Reshaping a nanobody against tungsten formylmethanofuran dehydrogenase

The target is a small, cysteine-rich chain, possibly a single domain, of tungsten formylmethanofuran dehydrogenase from an unclassified Planctomycetota bacterium. The site spans a short helix, the neighbouring loops and a strand near the C-terminus, and it mixes hydrophobic side chains with charged ones.

Target sequence: MARVSIAVGLCKGCELCIPFCPHDSLTMSRHLNEHGLPTVYFKEDHPCSGCKYCAVMCPEAAIEIFK

Starting nanobody: QVQLQESGGGLVMTGGSLRLSCAVSGRIDDDWIMAWFRQAPGKEREFVSGMMLINGRSYSADSVKDRFTISRDKTKNTVYLQMNSLKPEDTAVYYCAAVDVSDVDYRPVGGEFAYWGQGTQVTVSS

The structures and binding effects described here all come from computational prediction, and none is a laboratory measurement. Residues are numbered sequentially along each chain, without an antibody numbering scheme, and mutations are always in the nanobody.

At the outset, the nanobody's Ile33 (CDR1), Phe47 (framework), and Met52 and Tyr59 (CDR2) gather around target Phe20. CDR3 runs along the target helix, touching Lys52 through Met57, and reaches the strand beyond.

1. Asp105→Ser changes a CDR3 residue that only grazes target Lys52. The mutant's predicted affinity is higher than that of the starting nanobody, so it becomes the best design so far. Serine is just as peripheral, while further along the loop Glu112 settles against target Val56 and Gly111 loses its backbone hydrogen bond to that residue. These contacts offer no clear explanation for the gain.

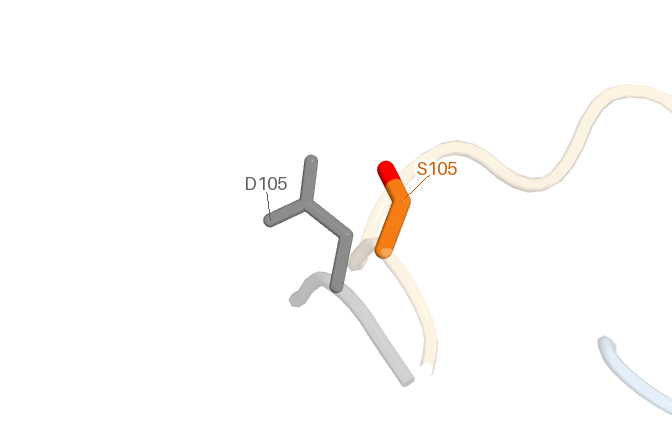
Asp105→Ser, with the old side chain in gray and the new in orange; target residues, blue in these close-ups, are too distant to appear here. Only one of the repeated predictions is pictured each time, with dashes for its possible hydrogen bonds; the discussion ignores those that don't recur across predictions.

2. Tyr106→Trp and Arg107→Lys alter adjacent CDR3 residues. The tyrosine lies against target Lys52, Ile65 and Lys67 and pairs its backbone with Ile65, while the arginine forms a salt bridge with target Glu64. The predicted effect on affinity is detrimental. Tryptophan keeps the tyrosine's contacts and adds target Gly50, but lysine touches Glu64 without the salt bridge. The shorter charged side chain may be the cost, though the bulkier ring could also contribute.

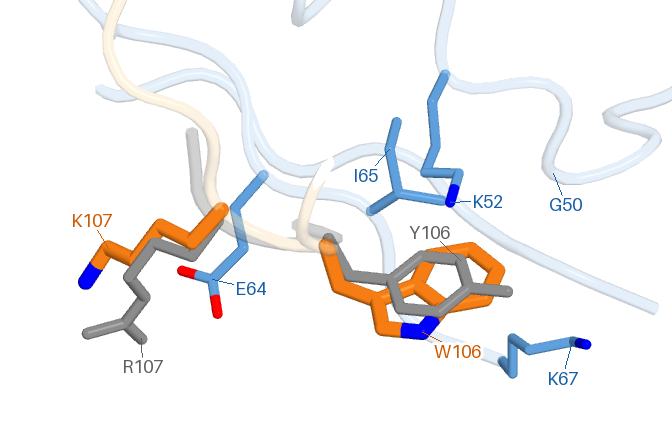
Tyr106→Trp and Arg107→Lys with target Gly50, Lys52, Glu64, Ile65 and Lys67.

3. Val109→Arg replaces a CDR3 residue that brushes target Ala61. The modelled interface becomes neither stronger nor weaker, and the mutation is not kept. Arginine makes the same glancing contact, suggesting that this position has room for a long, charged side chain.

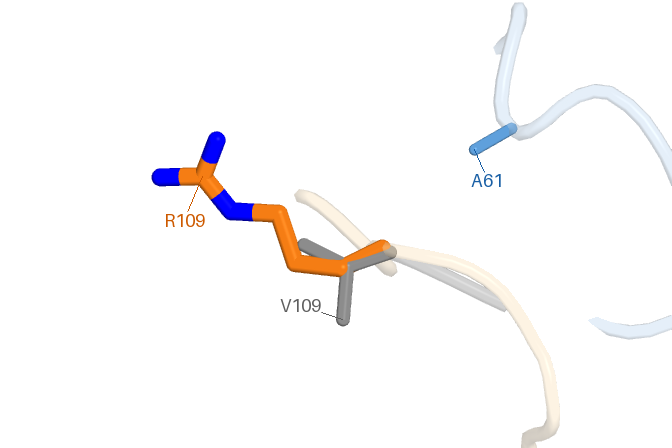
Val109→Arg beside target Ala61.

4. Arg57→Leu in CDR2 and Arg107→Gly in CDR3 replace the residues that form salt bridges with target Asp24 and Glu64, respectively. Affinity is predicted to be lower than for the best design so far. Leu57 finds no stable partner, and CDR3 shifts so that Gly107 takes over from Tyr106 in pairing with the backbone of target Ile65. Losing the salt bridges is a plausible cause, as is the flexibility of glycine.

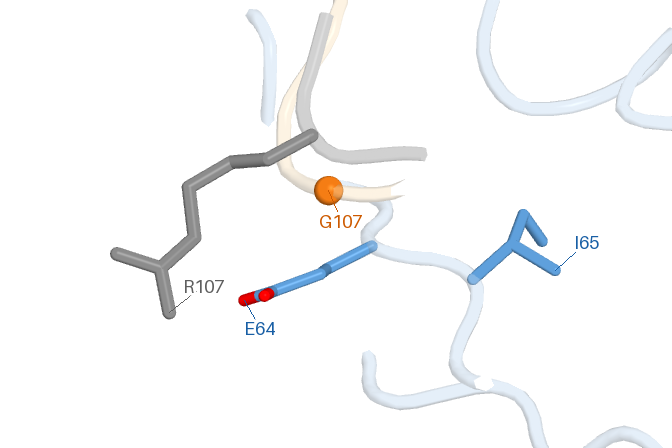
Arg107→Gly with target Glu64 and Ile65.

5. This mutant combines Gly50→Asp in CDR2 with Val101→Glu and Ser105→Leu in CDR3. Gly50 and Ser105 skim target Phe20 and Lys52, respectively, whereas Val101 packs against target Lys52, Tyr53 and Val56 and hydrogen-bonds to Lys52 through its backbone. The expected effect on affinity is severely detrimental. No reliable binding pose emerges, so there are no new contacts to read. Placing carboxylates beside hydrophobic surface may be costly, since they must shed water to fit.

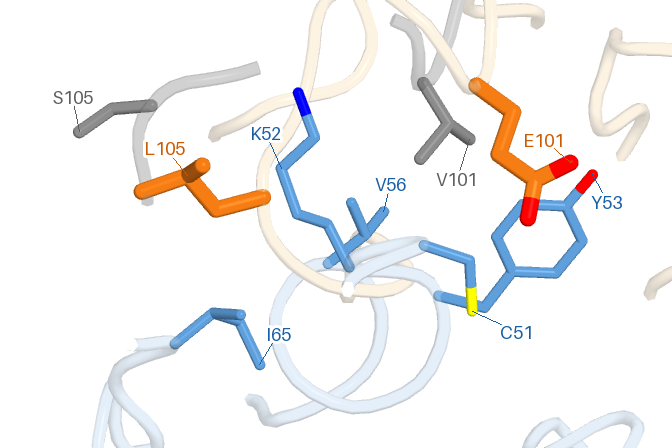
Val101→Glu and Ser105→Leu, laid onto the earlier design's pose, with target Cys51, Lys52, Tyr53, Val56 and Ile65.

6. Met52→Leu changes a CDR2 residue resting on target Phe20 and Tyr53, and Ser105→Tyr enlarges one at the fringe of target Lys52. The interface is predicted to become much weaker, with no trustworthy placement of the nanobody. Branched leucine may fit the aromatic rings less well than flexible methionine, or tyrosine may disturb CDR3; this mutant cannot distinguish the two.

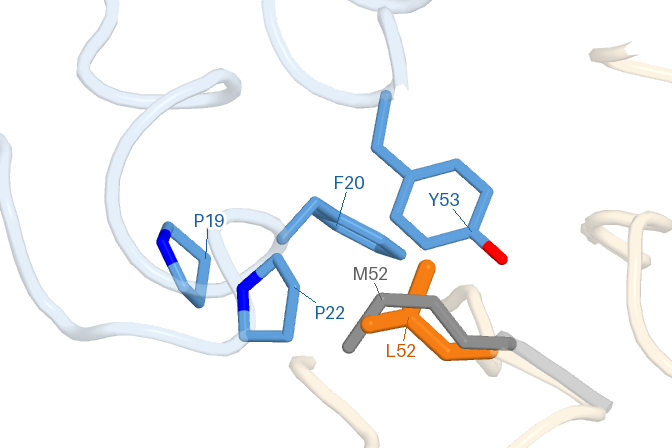
Met52→Leu with target Pro19, Phe20, Pro22 and Tyr53.

7. Tyr59→Arg removes a ring from target Leu16, Pro19 and Phe20, and Tyr106→Leu removes another from target Lys52, Ile65 and Lys67. The mutant's computed affinity falls below that of the best design so far. Arg59 gives up Leu16 but hydrogen-bonds to the backbone of target Glu15, and Leu106 retains the tyrosine's partners. The nanobody's Phe47 also leaves target Phe20. With gains and losses mixed, the contacts single out no cause.

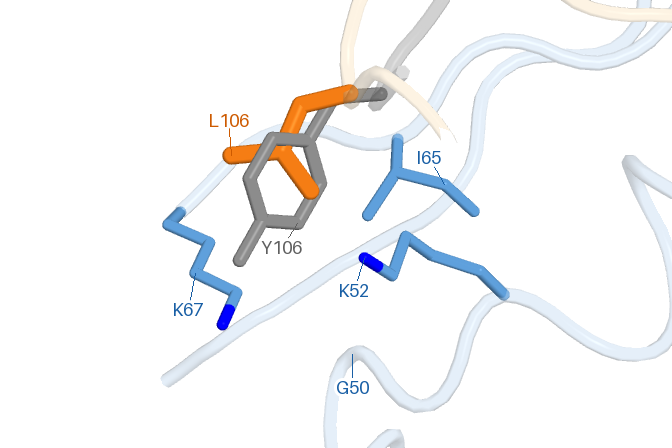
Tyr106→Leu with target Gly50, Lys52, Ile65 and Lys67.

8. Tyr59→Trp and Tyr106→Asn change the same tyrosines, one on the target's Leu16–Phe20 loop and the other beside target Ile65. The modelled effect on affinity is unfavorable. Trp59 touches Pro19 and Phe20 but misses Leu16, and Asn106 keeps its packing and backbone bond with Ile65 but reaches neither target lysine. Val101 and Ser102 also lose their backbone bonds to target Lys52. Reduced contact in both regions may underlie the decline.

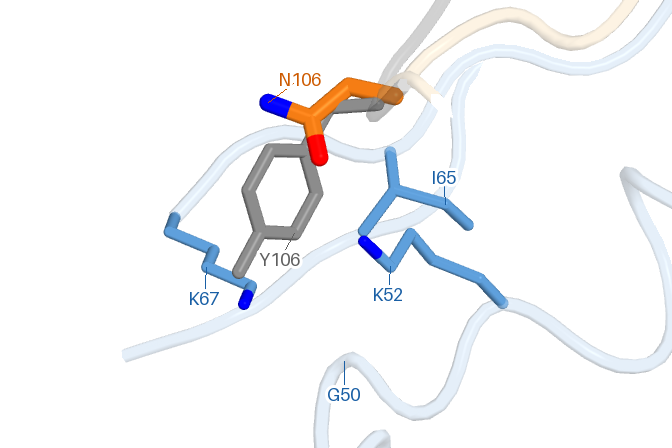
Tyr106→Asn with target Gly50, Lys52, Ile65 and Lys67.

9. Tyr59→Arg and Tyr106→Asn, again replacing the rings at target Phe20 and Ile65, are joined by Gly111→Leu, at a CDR3 position with no stable target contact. The interface is predicted to become stronger, and all three mutations carry forward. Leu111 packs against target Met57 and Pro59 and restores the backbone hydrogen bond to Val56. Arg59 lies along target Glu15, Leu16 and Pro19, bonding to the Glu15 backbone, while Asn106 holds Ile65. Since the other two mutations each appeared in a weaker mutant, leucine covering hydrophobic surface is an attractive explanation, but it is not tested alone.

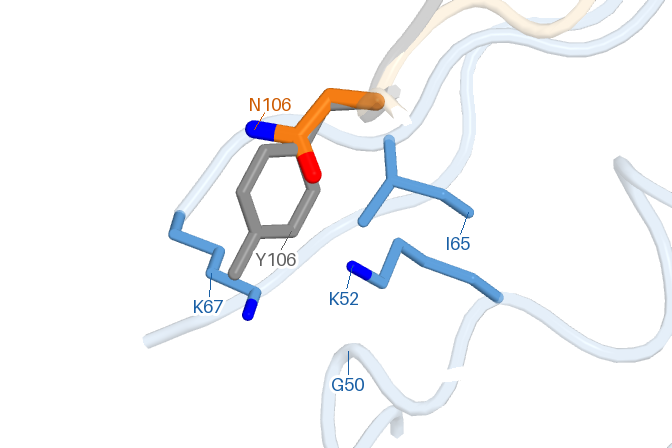
Tyr106→Asn in the triple mutant, with target Gly50, Lys52, Ile65 and Lys67.

10. Arg57→Thr replaces a residue that now hydrogen-bonds to the backbone of target Cys21 as well as pairing with Asp24. Alongside it, Gly110→Arg changes a CDR3 residue grazing target Ala55, Val56 and Cys58. Predicted affinity is far below that of the best design so far. Thr57 merely rests on target Pro19, and although Arg110 bonds to the backbone of target Pro59, Leu111 loses both its packing there and its bond to Val56. Threonine seems too short for the arginine's role, and bulk at 110 may displace the loop.

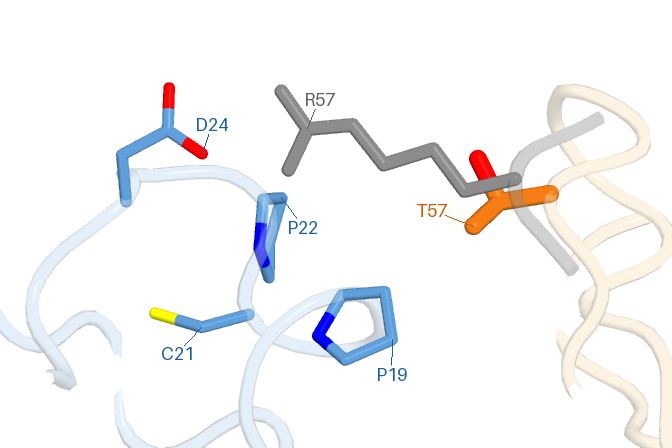
Arg57→Thr with target Pro19, Cys21, Pro22 and Asp24.

11. Arg57→Ser alters the same partner of target Cys21 and Asp24, and Pro108→Phe replaces a CDR3 residue seated on target Ala55. The computed effect on affinity is strongly detrimental. Ser57 only brushes target Pro19 and Phe20. Phe108 spreads over target Ala7 and Ala61 through Glu64, while Arg107 loses its hold on Glu64. The broader contact apparently cannot make up for the lost salt bridges and proline's restraint on the loop.

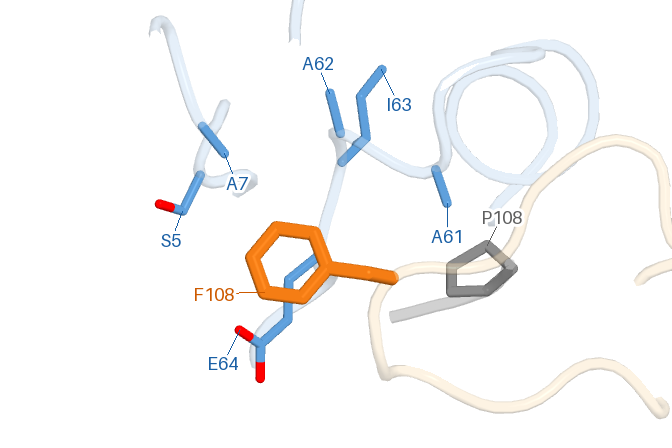
Pro108→Phe, with the old binder laid onto the new pose, near target Ala7, Ala61, Ala62, Ile63 and Glu64.

12. Ser102→Arg, Pro108→Leu and Phe113→Leu all fall in CDR3. The serine's backbone bonds to target Lys52, the proline sits on target Ala55, and the phenylalanine lightly touches target Met57. The modelled interface becomes much weaker, and no dependable pose is found. The proline and phenylalanine may help shape the loop, though the individual effects cannot be separated.

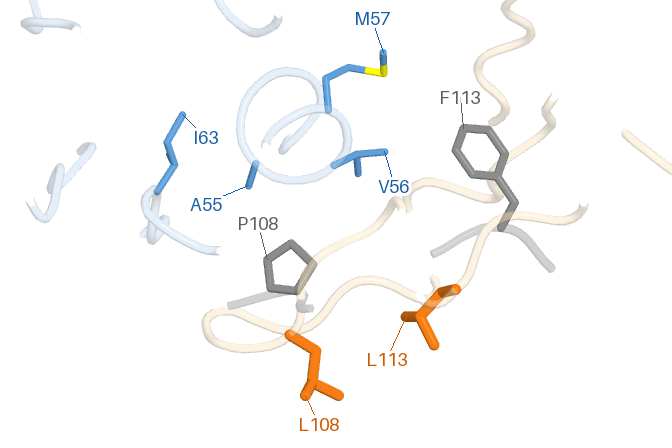
Pro108→Leu and Phe113→Leu with target Ala55, Val56, Met57 and Ile63.

13. Val101→Glu and Val104→Glu change CDR3 residues on the target helix. Val101 packs against target Lys52, Tyr53 and Val56, while Val104 touches Val56 and bonds through its backbone to Lys52. Expected affinity is much lower than for the best design so far. Glu101 makes only a backbone bond to Tyr53, and Glu104 has no lasting contact. Neither pairs with the lysine, which suggests that this face of the helix prefers nonpolar partners despite its positive charge.

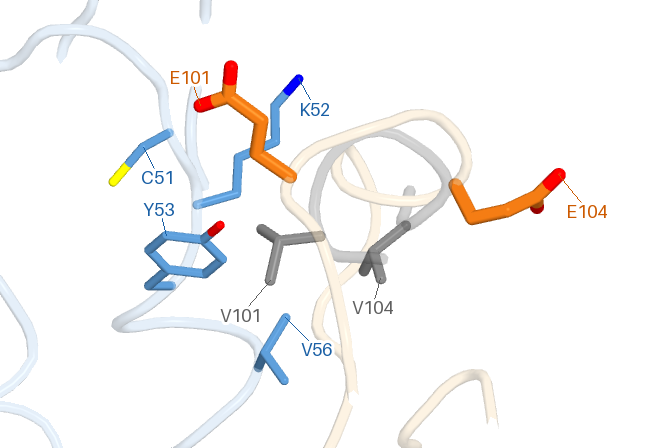
Val101→Glu and Val104→Glu with target Cys51, Lys52, Tyr53 and Val56.

14. Val109→Arg is tried in the current background, where the valine skims target Cys58 and Ala61. Essentially no effect on affinity is expected, and the mutation is left out. Arginine stays at the margin, by target Pro59 and Ala61. Arg107 exchanges its salt bridge with target Glu64 for a hydrogen bond to the Ala61 backbone, so that bridge appears replaceable.

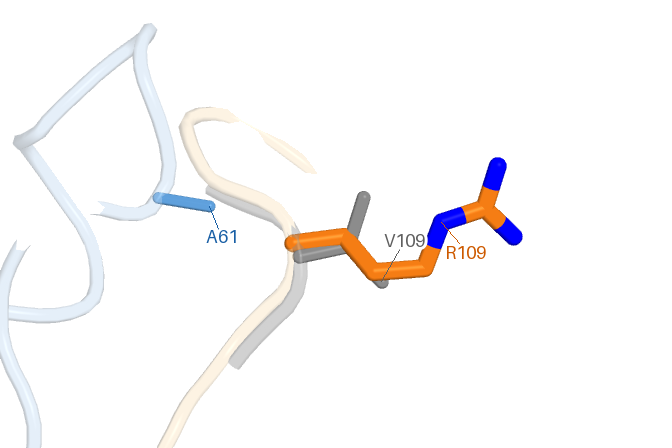
Val109→Arg next to target Ala61.

15. Asp31→Leu in CDR1 accompanies Ser105→Asp and Phe113→Gln in CDR3. The old residues make only light contact, with target Tyr53, Lys52 and Met57, respectively. The interface is predicted to become far weaker, with no credible pose. Restoring Asp105 undoes an earlier gain, and a second poor result on replacing Phe113 hints at a structural role, but such slight contacts do not explain the size of the loss.

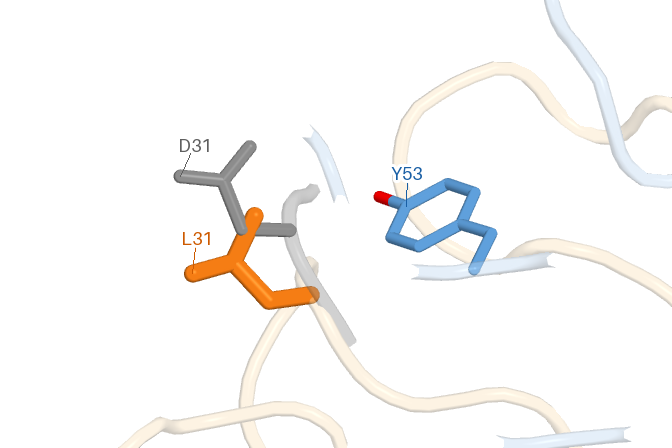
Asp31→Leu beside target Tyr53.

16. Arg107→Tyr replaces the salt-bridge partner of target Glu64, and Val109→Tyr enlarges the residue skimming target Cys58 and Ala61. The mutant's modelled affinity is lower than that of the best design so far. Tyr107 scarcely reaches Glu64, Tyr109 leans on target Val56, and Pro108 moves from target Ala55 to Ala61 and Glu64. The rings probably reposition this stretch of CDR3 while sacrificing the arginine's polar interactions.

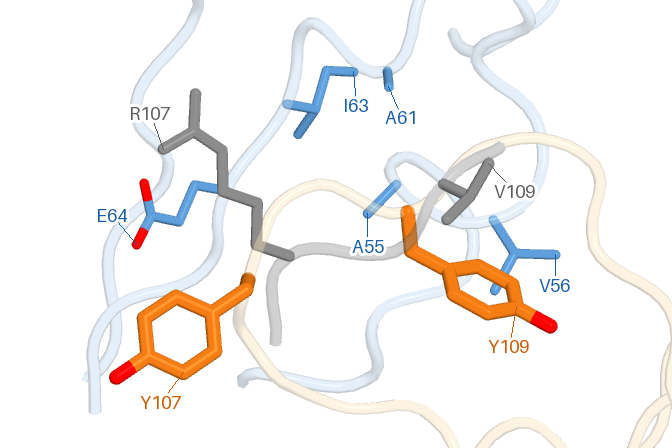
Arg107→Tyr and Val109→Tyr with target Ala55, Val56, Ala61, Ile63 and Glu64.

17. Ile54→Leu changes a CDR2 residue just touching target Tyr53, and Ser102→Arg changes one whose backbone bonds to target Lys52. The predicted effect on affinity is beneficial, and both are kept. Leu54 packs against target Pro22 and Tyr53, whereas Arg102 only grazes Lys52, and Val101 loses its packing with Lys52 and Val56. Leucine branches further from the backbone than isoleucine and may fit these rings better, though the pair leaves the credit uncertain.

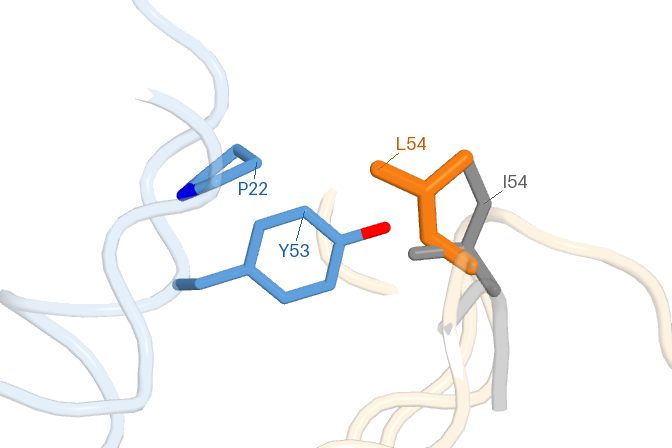
Ile54→Leu with target Pro22 and Tyr53.

18. Asp31→His and Val109→Arg alter residues on the rim, the first near target Tyr53 and the second near target Cys58, Pro59 and Ala61. The computed interface becomes stronger, and both are retained. The new side chains remain peripheral, so the contacts do not account for the gain. Val109→Arg alone was neutral in earlier backgrounds, which points tentatively to His31 or to the combination.

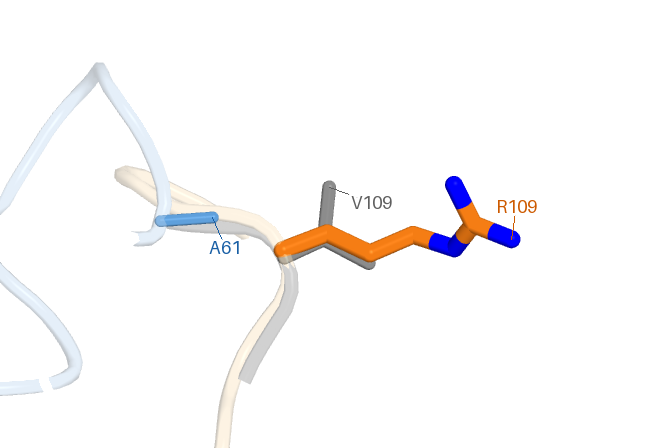
Val109→Arg in the double mutant, beside target Ala61.

The best design overall is mutant 18, carrying Asp31→His, Ile54→Leu, Tyr59→Arg, Ser102→Arg, Asp105→Ser, Tyr106→Asn, Val109→Arg and Gly111→Leu. It is predicted to bind far better than the starting nanobody, with a confidently modelled interface.

Final nanobody: QVQLQESGGGLVMTGGSLRLSCAVSGRIDDHWIMAWFRQAPGKEREFVSGMMLLNGRSRSADSVKDRFTISRDKTKNTVYLQMNSLKPEDTAVYYCAAVDVRDVSNRPRGLEFAYWGQGTQVTVSS

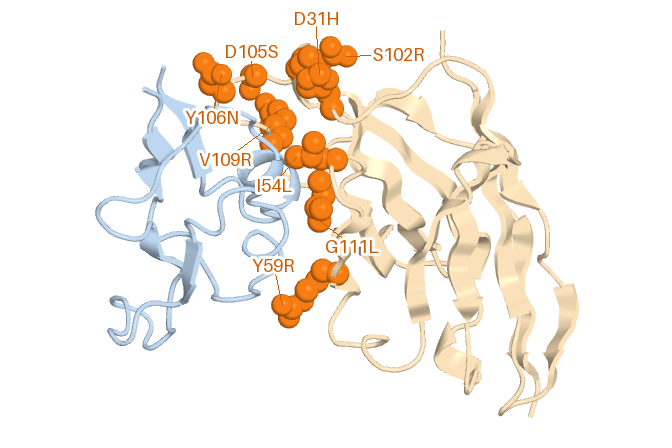
The final complex, with the target in pale blue, the nanobody in pale orange and the side chains that differ from the start as orange spheres.

Against this target, the predictions favor a hydrophobic center. The nanobody's Ile33, Phe47, Met52 and Leu54 together cover target Leu16, Phe20, Pro22, Tyr53, Val56 and Met57. Small nonpolar residues at 101, 104 and 108 follow the helix, and leucine at 111 covers target Met57 and Pro59.

Around that center they favor long, basic side chains facing the target's acids. In the final model, Arg57 and Arg59 form salt bridges with target Asp24 and Glu15, and Arg107 lies against Glu64 while bonding to the Ala61 backbone. Backbone hydrogen bonds from nanobody positions 104, 106 and 111 fasten CDR3 to target Lys52, Ile65 and Val56. Position 106 can do this without an aromatic ring, and serine is preferred to aspartate at 105.

The changes to avoid are acids at 101 and 104, bulk at 110, and replacement of Met52, Arg57, Arg107, Pro108 or Phe113. Each of these appears only in combination with other mutations, so the warnings rest on the predicted behavior of whole mutants.